# Editing a minibinder against elongation factor 1-beta

The target is elongation factor 1-beta from Methanococcus aeolicus: MGIVMVKLKVMPVSPEVNKDELSAKIKETVESMDIICRNIEVEPLAFGLYAVFPLIEMEEKEGGTEPVEEALANLDDVESVESVEVSLV

The starting design is a 64-residue helical minibinder: SAERERRRLNRLLARAFKYYYLRRPGEFSYEGAFAELRGMGISPEDVAEIFANFERFVAEEMSR

Predicted complex (target, then binder):
């Protein structure tokens, strides 16, 4: 059983979503699942749209990142969530 | 899937472009939007899909 670092990509439903408020909600959601949120980076894309990249640290376990991805995807302001990098620590 | 996520991004960019245009109608430019999207590495085919989605979203907005 090991520790993994996972970089997620979270897309808001629109550029009107406040990026600081979304980032705070992501951190709250991740930490409510007993997962460490190491940092959150925001990357501007185009036309005011941006992507949010939480870097999380969690124990390697069955189901992988699916539970945290589902929890984040269920937030009202989130259009999609995917893992873009997974590393063993 | 990678194809589904790509089409999702294309729709989000089209929606963002619509939002930008509606707030700044005098700044609308297909040439500027094309250059910005190509600078992100988006293929011409995906840019065409983004513009098609944008046109559809604008038409829906105007028709209520």
């Amino acid at each position: 059983m090991g520790i993994v670092m996972v970089k997620l990509k979270v897309m808001p439903v629109s550029p009107e979503v406040n990026k600081d408020e979304l980032s705070a909600k992501i951190k709250e959601t991740v930490e409510s699942m007993d997962i460490i949120c190491r940092n959150i980076e925001v990357e501007p894309l185009a036309f005011g749209l941006y992507a949010v990249f939480p870097l999380i640290e969690m124990e390697e376990k069955e189901g992988g990142t699916e539970p945290v991805e589902e929890a984040l995807a269920n937030l009202d302001d989130v259009e999609s969530v995917e893992s873009v990098e997974v590393s063993l620590v | 899937s990678a194809e589904r996520e790509r089409r999702r991004l294309n729709r989000l960019l089209a929606r963002a472009f619509k939002y930008y245009y509606l707030r700044r109608p005098g700044e609308f430019s297909y040439e500027g939007a094309f250059a910005e999207l190509r600078g992100m590495g988006i293929s011409p085919e995906d840019v065409a899909e983004i513009f098609a989605n944008f046109e559809r979203f604008v038409a829906e907005e105007m028709s209520r």

On the target, Leu45, Ala46, Phe47 and Leu49 form a hydrophobic patch spanning a loop and its flanking strands. Met11 and Pro15 offer more nonpolar surface, while Glu16, Glu79 and Glu82 supply negative charge. The binder meets this site with its first two helices.

All structures and outcomes here come from computation, and none has been measured. Each round edits the best design so far, called the template, and is compared with it.

## Round 1: R8T and E36W

With R8T and E36W, the design is predicted to bind much worse. In the template, binder Arg8 forms a salt bridge with target Glu79, and binder Glu36 lies against target Ala46 and Phe47. The variant has no reliable placement, so the lost charge pair and the bulky tryptophan both remain possible causes.

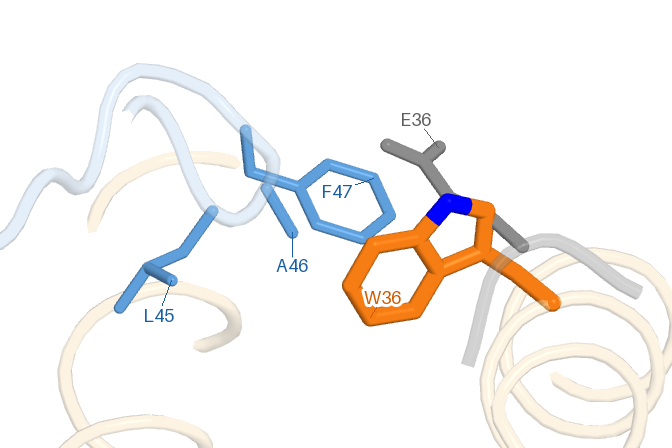
E36W beside target Leu45, Ala46 and Phe47, with the old side chain gray, the new one orange and target residues blue. The close-ups each come from a single predicted structure, whose polar contacts are dashed; only those that persist from model to model count as bonds in the text.

## Round 2: Y20R and M40H

Y20R and M40H bring a large gain in predicted binding, and both enter the template. Binder Arg20 touches target Phe47, as the tyrosine did. On helix 2, His40 reaches target Ala46 as well as Leu45. Binder Leu13 and Leu37 also pick up target Ala46, and binder Glu36 hydrogen-bonds to the backbone of target Phe47, suggesting a closer fit around the loop.

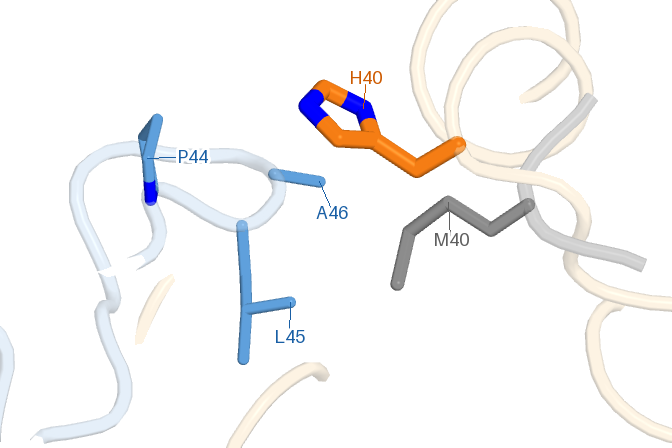
M40H beside target Pro44, Leu45 and Ala46.

## Round 3: L13K and Y19Q

The pair L13K and Y19Q is predicted to bind far worse. On helix 1, Leu13 normally covers target Ala46 and Leu49, while Tyr19 rests on target Ser14 and Pro15. Burying lysine's charge could be costly, but the modelled complex is too uncertain to confirm this.

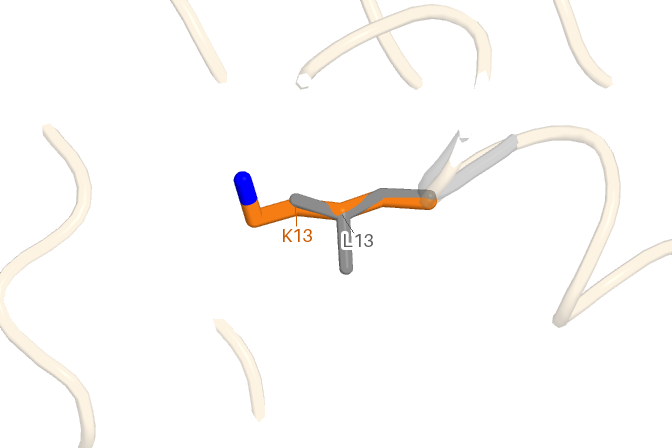
L13K, with the previous binder overlaid on the variant's pose.

## Round 4: L9I

L9I leaves predicted binding about the same. Binder Leu9 only grazes target Met11, Leu45 and Leu49, whereas isoleucine settles against Met11. New hydrogen bonds appear elsewhere too, yet these contacts bring no clear benefit, and the template keeps leucine.

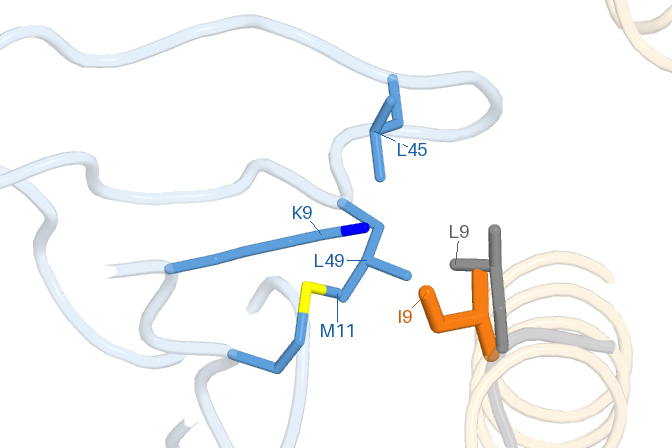
L9I among target Lys9, Met11, Leu45 and Leu49.

## Round 5: L37Y and H40F

Predicted binding falls sharply with L37Y and H40F. Both new rings on helix 2 keep their predecessors' target partners: Ala46 and Phe47 for Tyr37, Leu45 and Ala46 for Phe40. However, binder Arg8 loses its salt bridge and binder Leu13 leaves target Ala46, so the added bulk may displace helix 1.

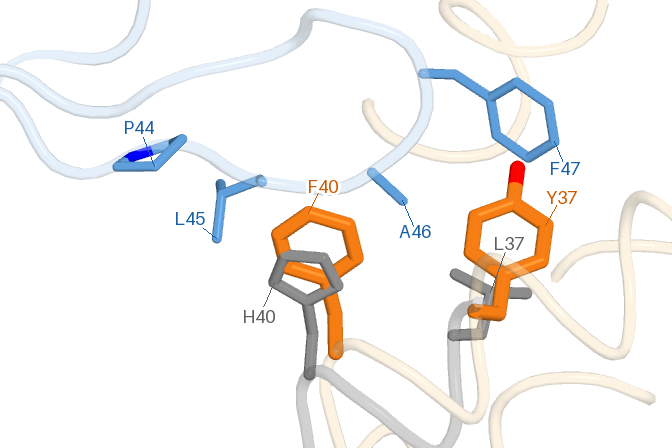
H40F and L37Y with target Pro44, Leu45, Ala46 and Phe47.

## Round 6: E5R and A35E

E5R and A35E make little difference to predicted binding, and neither is kept. Binder Glu5 sits near the like charge of target Glu82, and arginine turns that encounter into a salt bridge. Meanwhile, binder Arg8 loses its bridge to target Glu79, perhaps cancelling the benefit. Binder position 35 makes no lasting contact either way.

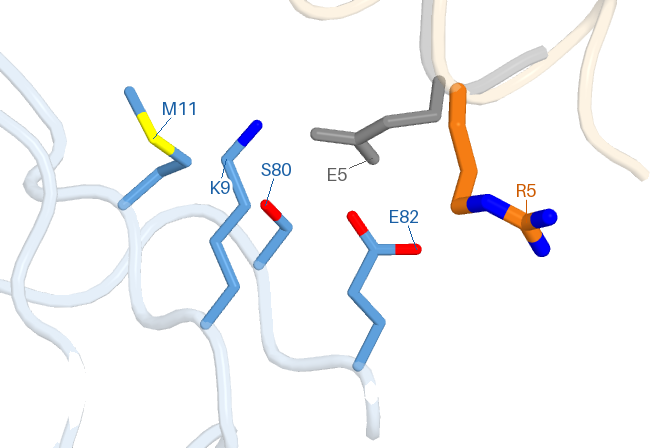
E5R near target Lys9, Met11, Ser80 and Glu82.

## Round 7: L13I and R20V

The variant carrying L13I and R20V is predicted to bind worse. Binder Val20 still touches target Phe47, but binder Ile13 shifts onto that ring from target Ala46 and Leu49. Both new residues branch close to the backbone, which may suit helix 1 and its packing less well.

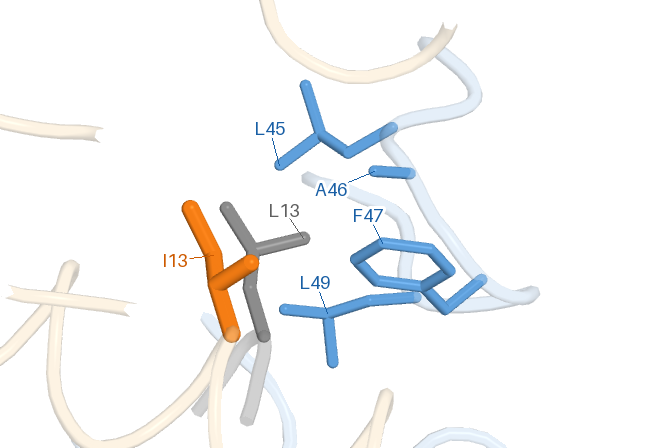
L13I with target Leu45, Ala46, Phe47 and Leu49.

## Round 8: L12E and A33F

Together, L12E and A33F make predicted binding much worse. In the template, binder Leu12 lies against target Met11 and Glu79, and binder Ala33 against target Phe47. The variant cannot be placed with confidence, and either the new charge or the larger side chain could be responsible.

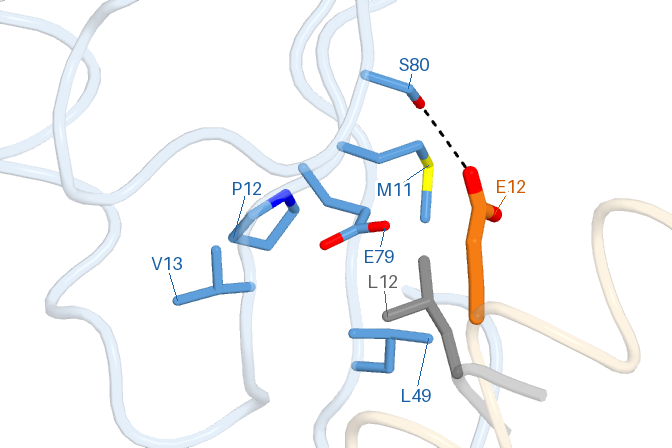
L12E near target Met11, Val13, Leu49 and Glu79.

## Round 9: L12E

L12E alone is also predicted to bind far worse, so this edit is damaging even without A33F. Again no dependable pose emerges. Glutamate probably removes hydrophobic cover from target Met11 while bringing a repelling charge toward target Glu79.

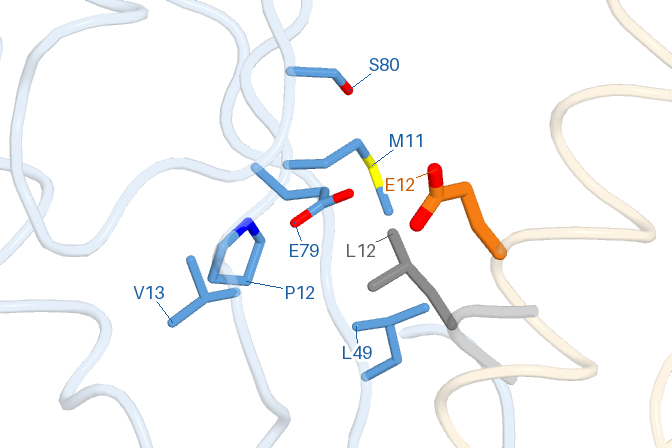
The single edit L12E with target Met11, Pro12, Val13, Leu49, Glu79 and Ser80.

## Round 10: L13V and L37F

A large drop in predicted binding follows L13V and L37F. The two binder leucines share target Ala46, with Leu13 also reaching target Leu49 and Leu37 reaching target Phe47. Shortening one and enlarging the other may spoil that fit, though the variant's position is too uncertain to tell.

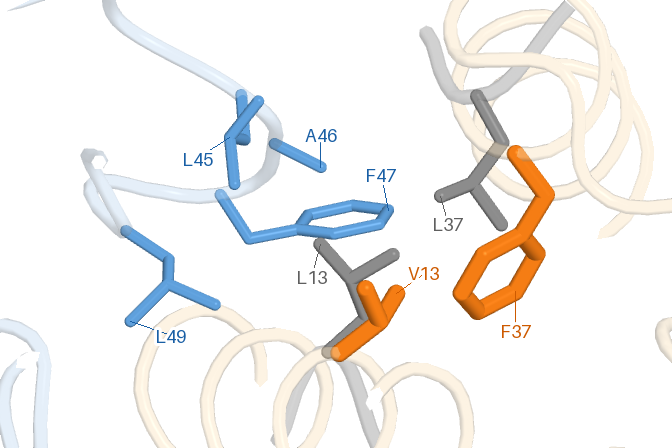
L13V and L37F beside target Leu45, Ala46, Phe47 and Leu49.

## Round 11: A33V

With A33V, the design is predicted to bind much worse. Valine still touches target Phe47, but binder Glu36 loses its hydrogen bond to the target backbone, and binder Glu36 and Leu37 both leave target Ala46. Alanine's small size seems to let helix 2 approach the loop closely.

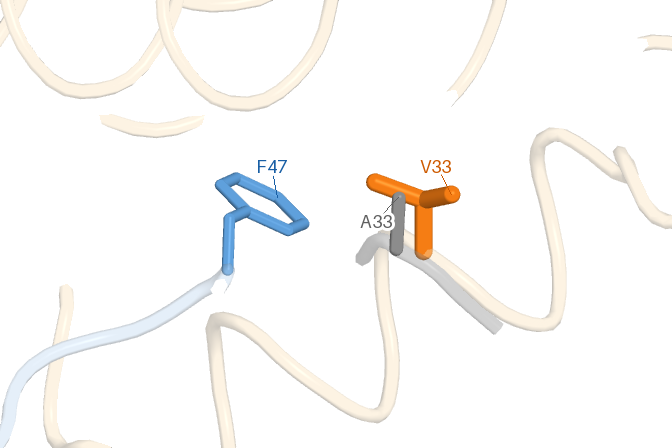
A33V next to target Phe47.

## Round 12: E5A and I42F

E5A with I42F is predicted to bind worse. Alanine removes the like charge near target Glu82, along with most of that contact. Binder position 42, in a loop, has no persistent target contact before or after. The contacts do not explain the loss.

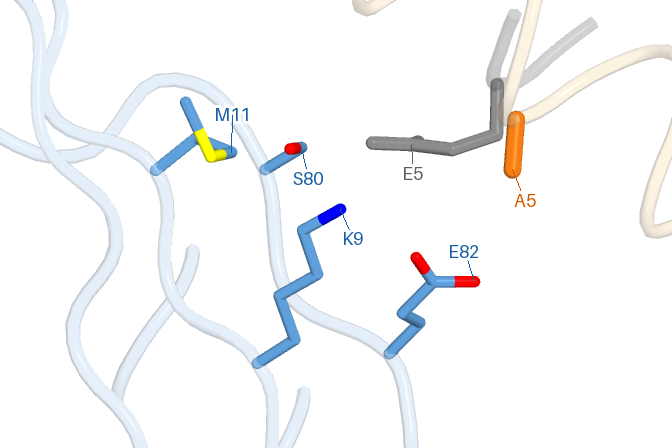
E5A near target Lys9, Met11, Ser80 and Glu82.

## Round 13: R8K

R8K weakens predicted binding. Binder Arg8 lies along target Glu79 and Ser80 and forms a salt bridge with the glutamate, while lysine scarcely reaches either. Since the charge is unchanged, arginine's length and broad guanidinium group probably matter.

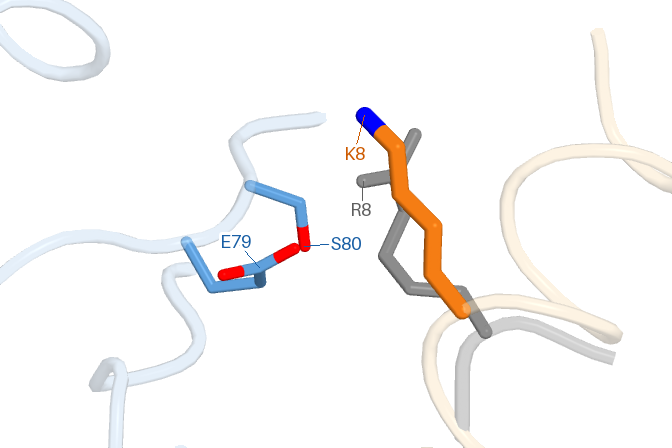
R8K beside target Glu79 and Ser80.

## Round 14: H40M and E61K

Combining H40M and E61K gives far worse predicted binding. Binder Met40 still touches target Leu45 and Ala46, but binder Leu13 and Leu37 lose target Ala46, and the Arg8 salt bridge breaks. Position 61, on helix 3, has no stable target contact, making H40M the likelier cause, though it is not tested alone.

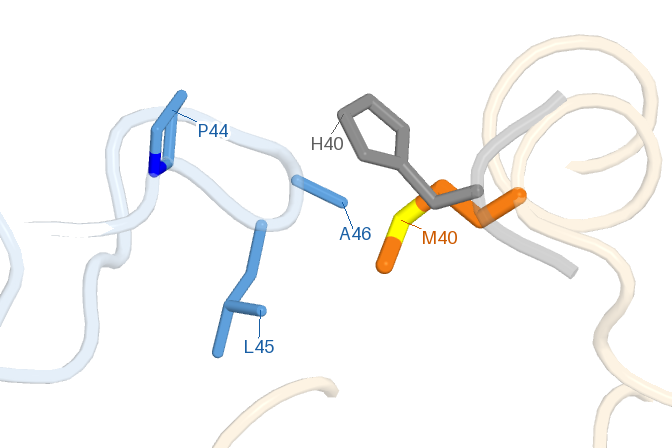
H40M with target Pro44, Leu45 and Ala46.

## Round 15: F17L

F17L is predicted to bind better and joins the template. Both side chains reach from helix 1 to target Phe47, so the contacts alone do not account for the gain. The smaller leucine may leave that ring more room while keeping its surroundings hydrophobic.

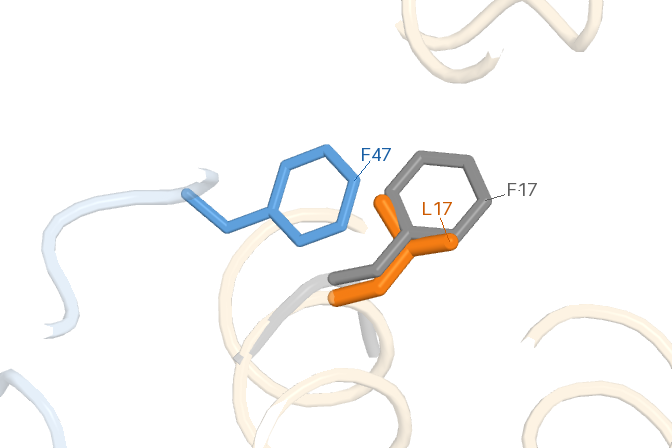
F17L next to target Phe47.

## Round 16: E5A and R23K

Predicted binding slips slightly with E5A and R23K. Alanine removes the like charge near target Glu82, and binder Lys23 forms a salt bridge with target Glu16 where arginine had no regular partner. Lost packing, of binder Arg8 on target Ser80 and binder Leu13 on target Ala46, may outweigh these changes.

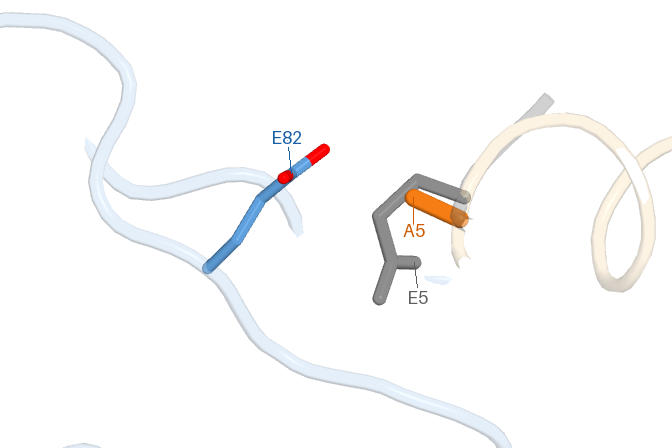
E5A near target Glu82.

## Round 17: E36I and H40N

After E36I and H40N, the design is predicted to bind worse. Binder Ile36 still touches target Phe47, but leaves target Ala46 and cannot make glutamate's hydrogen bond. Binder Asn40 only brushes target Leu45 and Ala46. Either edit could loosen helix 2's hold.

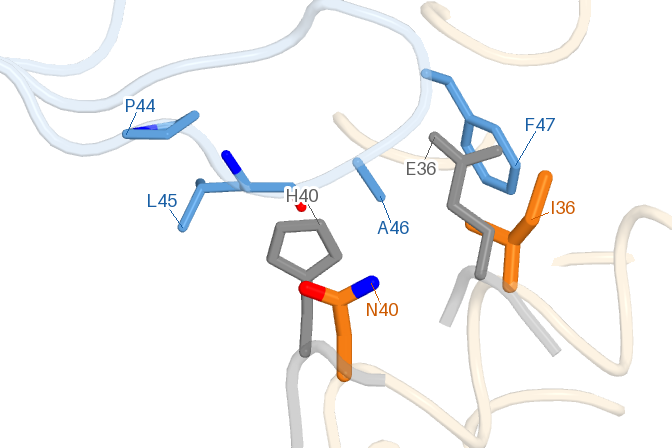
E36I and H40N with target Pro44, Leu45, Ala46 and Phe47.

## Round 18: E5A and Y19L

E5A and Y19L improve predicted binding, and both are carried forward. Binder Leu19 keeps target Pro15 but gives up target Ser14, while binder Arg23 gains a salt bridge to target Glu16. Alanine again removes the charge near target Glu82. Earlier pairs containing E5A fared worse, which points toward Y19L without isolating it.

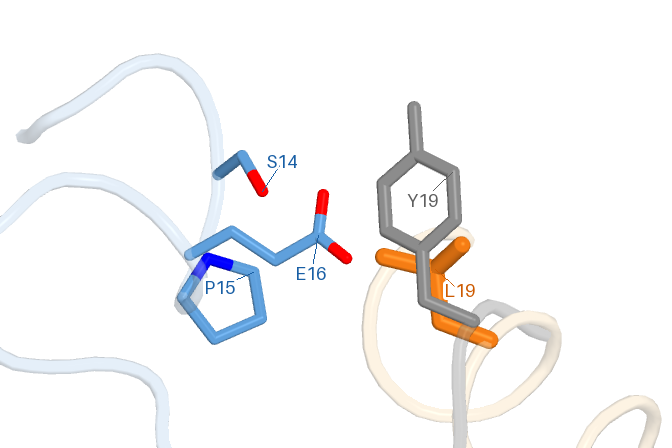
Y19L beside target Ser14, Pro15 and Glu16.

## Round 19: R20I

With R20I, predicted binding is essentially unchanged, and arginine stays. Isoleucine preserves the contact with target Phe47, suggesting that it needs no positive charge. Binder Leu13 also reaches that ring, perhaps offsetting the loss of binder Arg8's salt bridge and Leu12's contact with target Val13.

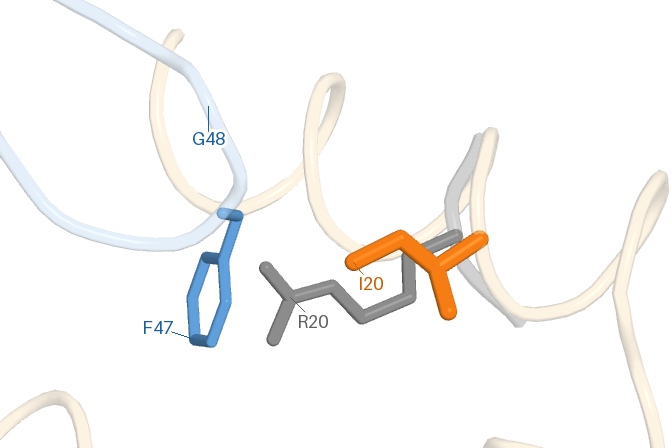
R20I with target Phe47 and Gly48.

## The final design

The best design carries E5A, F17L, Y19L, Y20R and M40H, and is predicted to bind far better than the start: SAERARRRLNRLLARALKLRYLRRPGEFSYEGAFAELRGHGISPEDVAEIFANFERFVAEEMSR

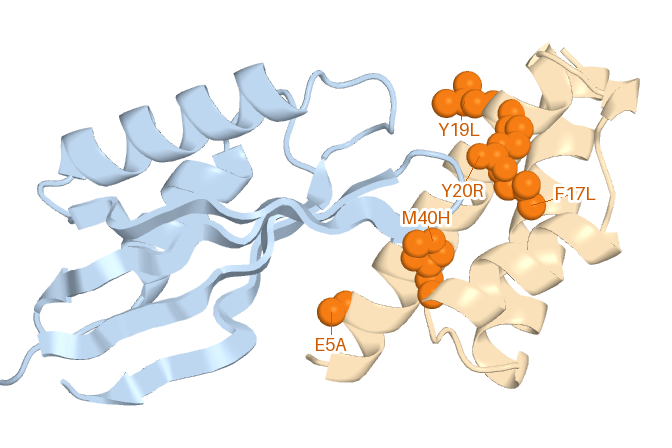
The final complex, with the target pale blue, the binder pale orange and side chains that differ from the start as orange spheres.

## What this target wants from a binder

The predictions favor a close hydrophobic fit around target Ala46, Phe47 and Leu49, supplied by binder Leu13, Leu17, Leu37 and a small Ala33. Beside these, they favor binder Glu36, which hydrogen-bonds to the target backbone, and His40, which lies against target Leu45 and Ala46. Binder position 20 accepts arginine or isoleucine.

Along helix 1, the preferred arrangement puts nonpolar Leu12 over target Met11, the long Arg8 against target Glu79 and Ser80, and Leu19 on target Pro15, with binder Arg23 pairing with target Glu16.

Single edits argue against glutamate at binder position 12, valine at 33 and lysine at 8. Paired edits warn, less firmly, against charged or beta-branched residues at 13, aromatic rings at 37, and replacing Glu36 or His40. An extra salt bridge does not reliably improve predicted binding, especially when existing contacts are lost along the way.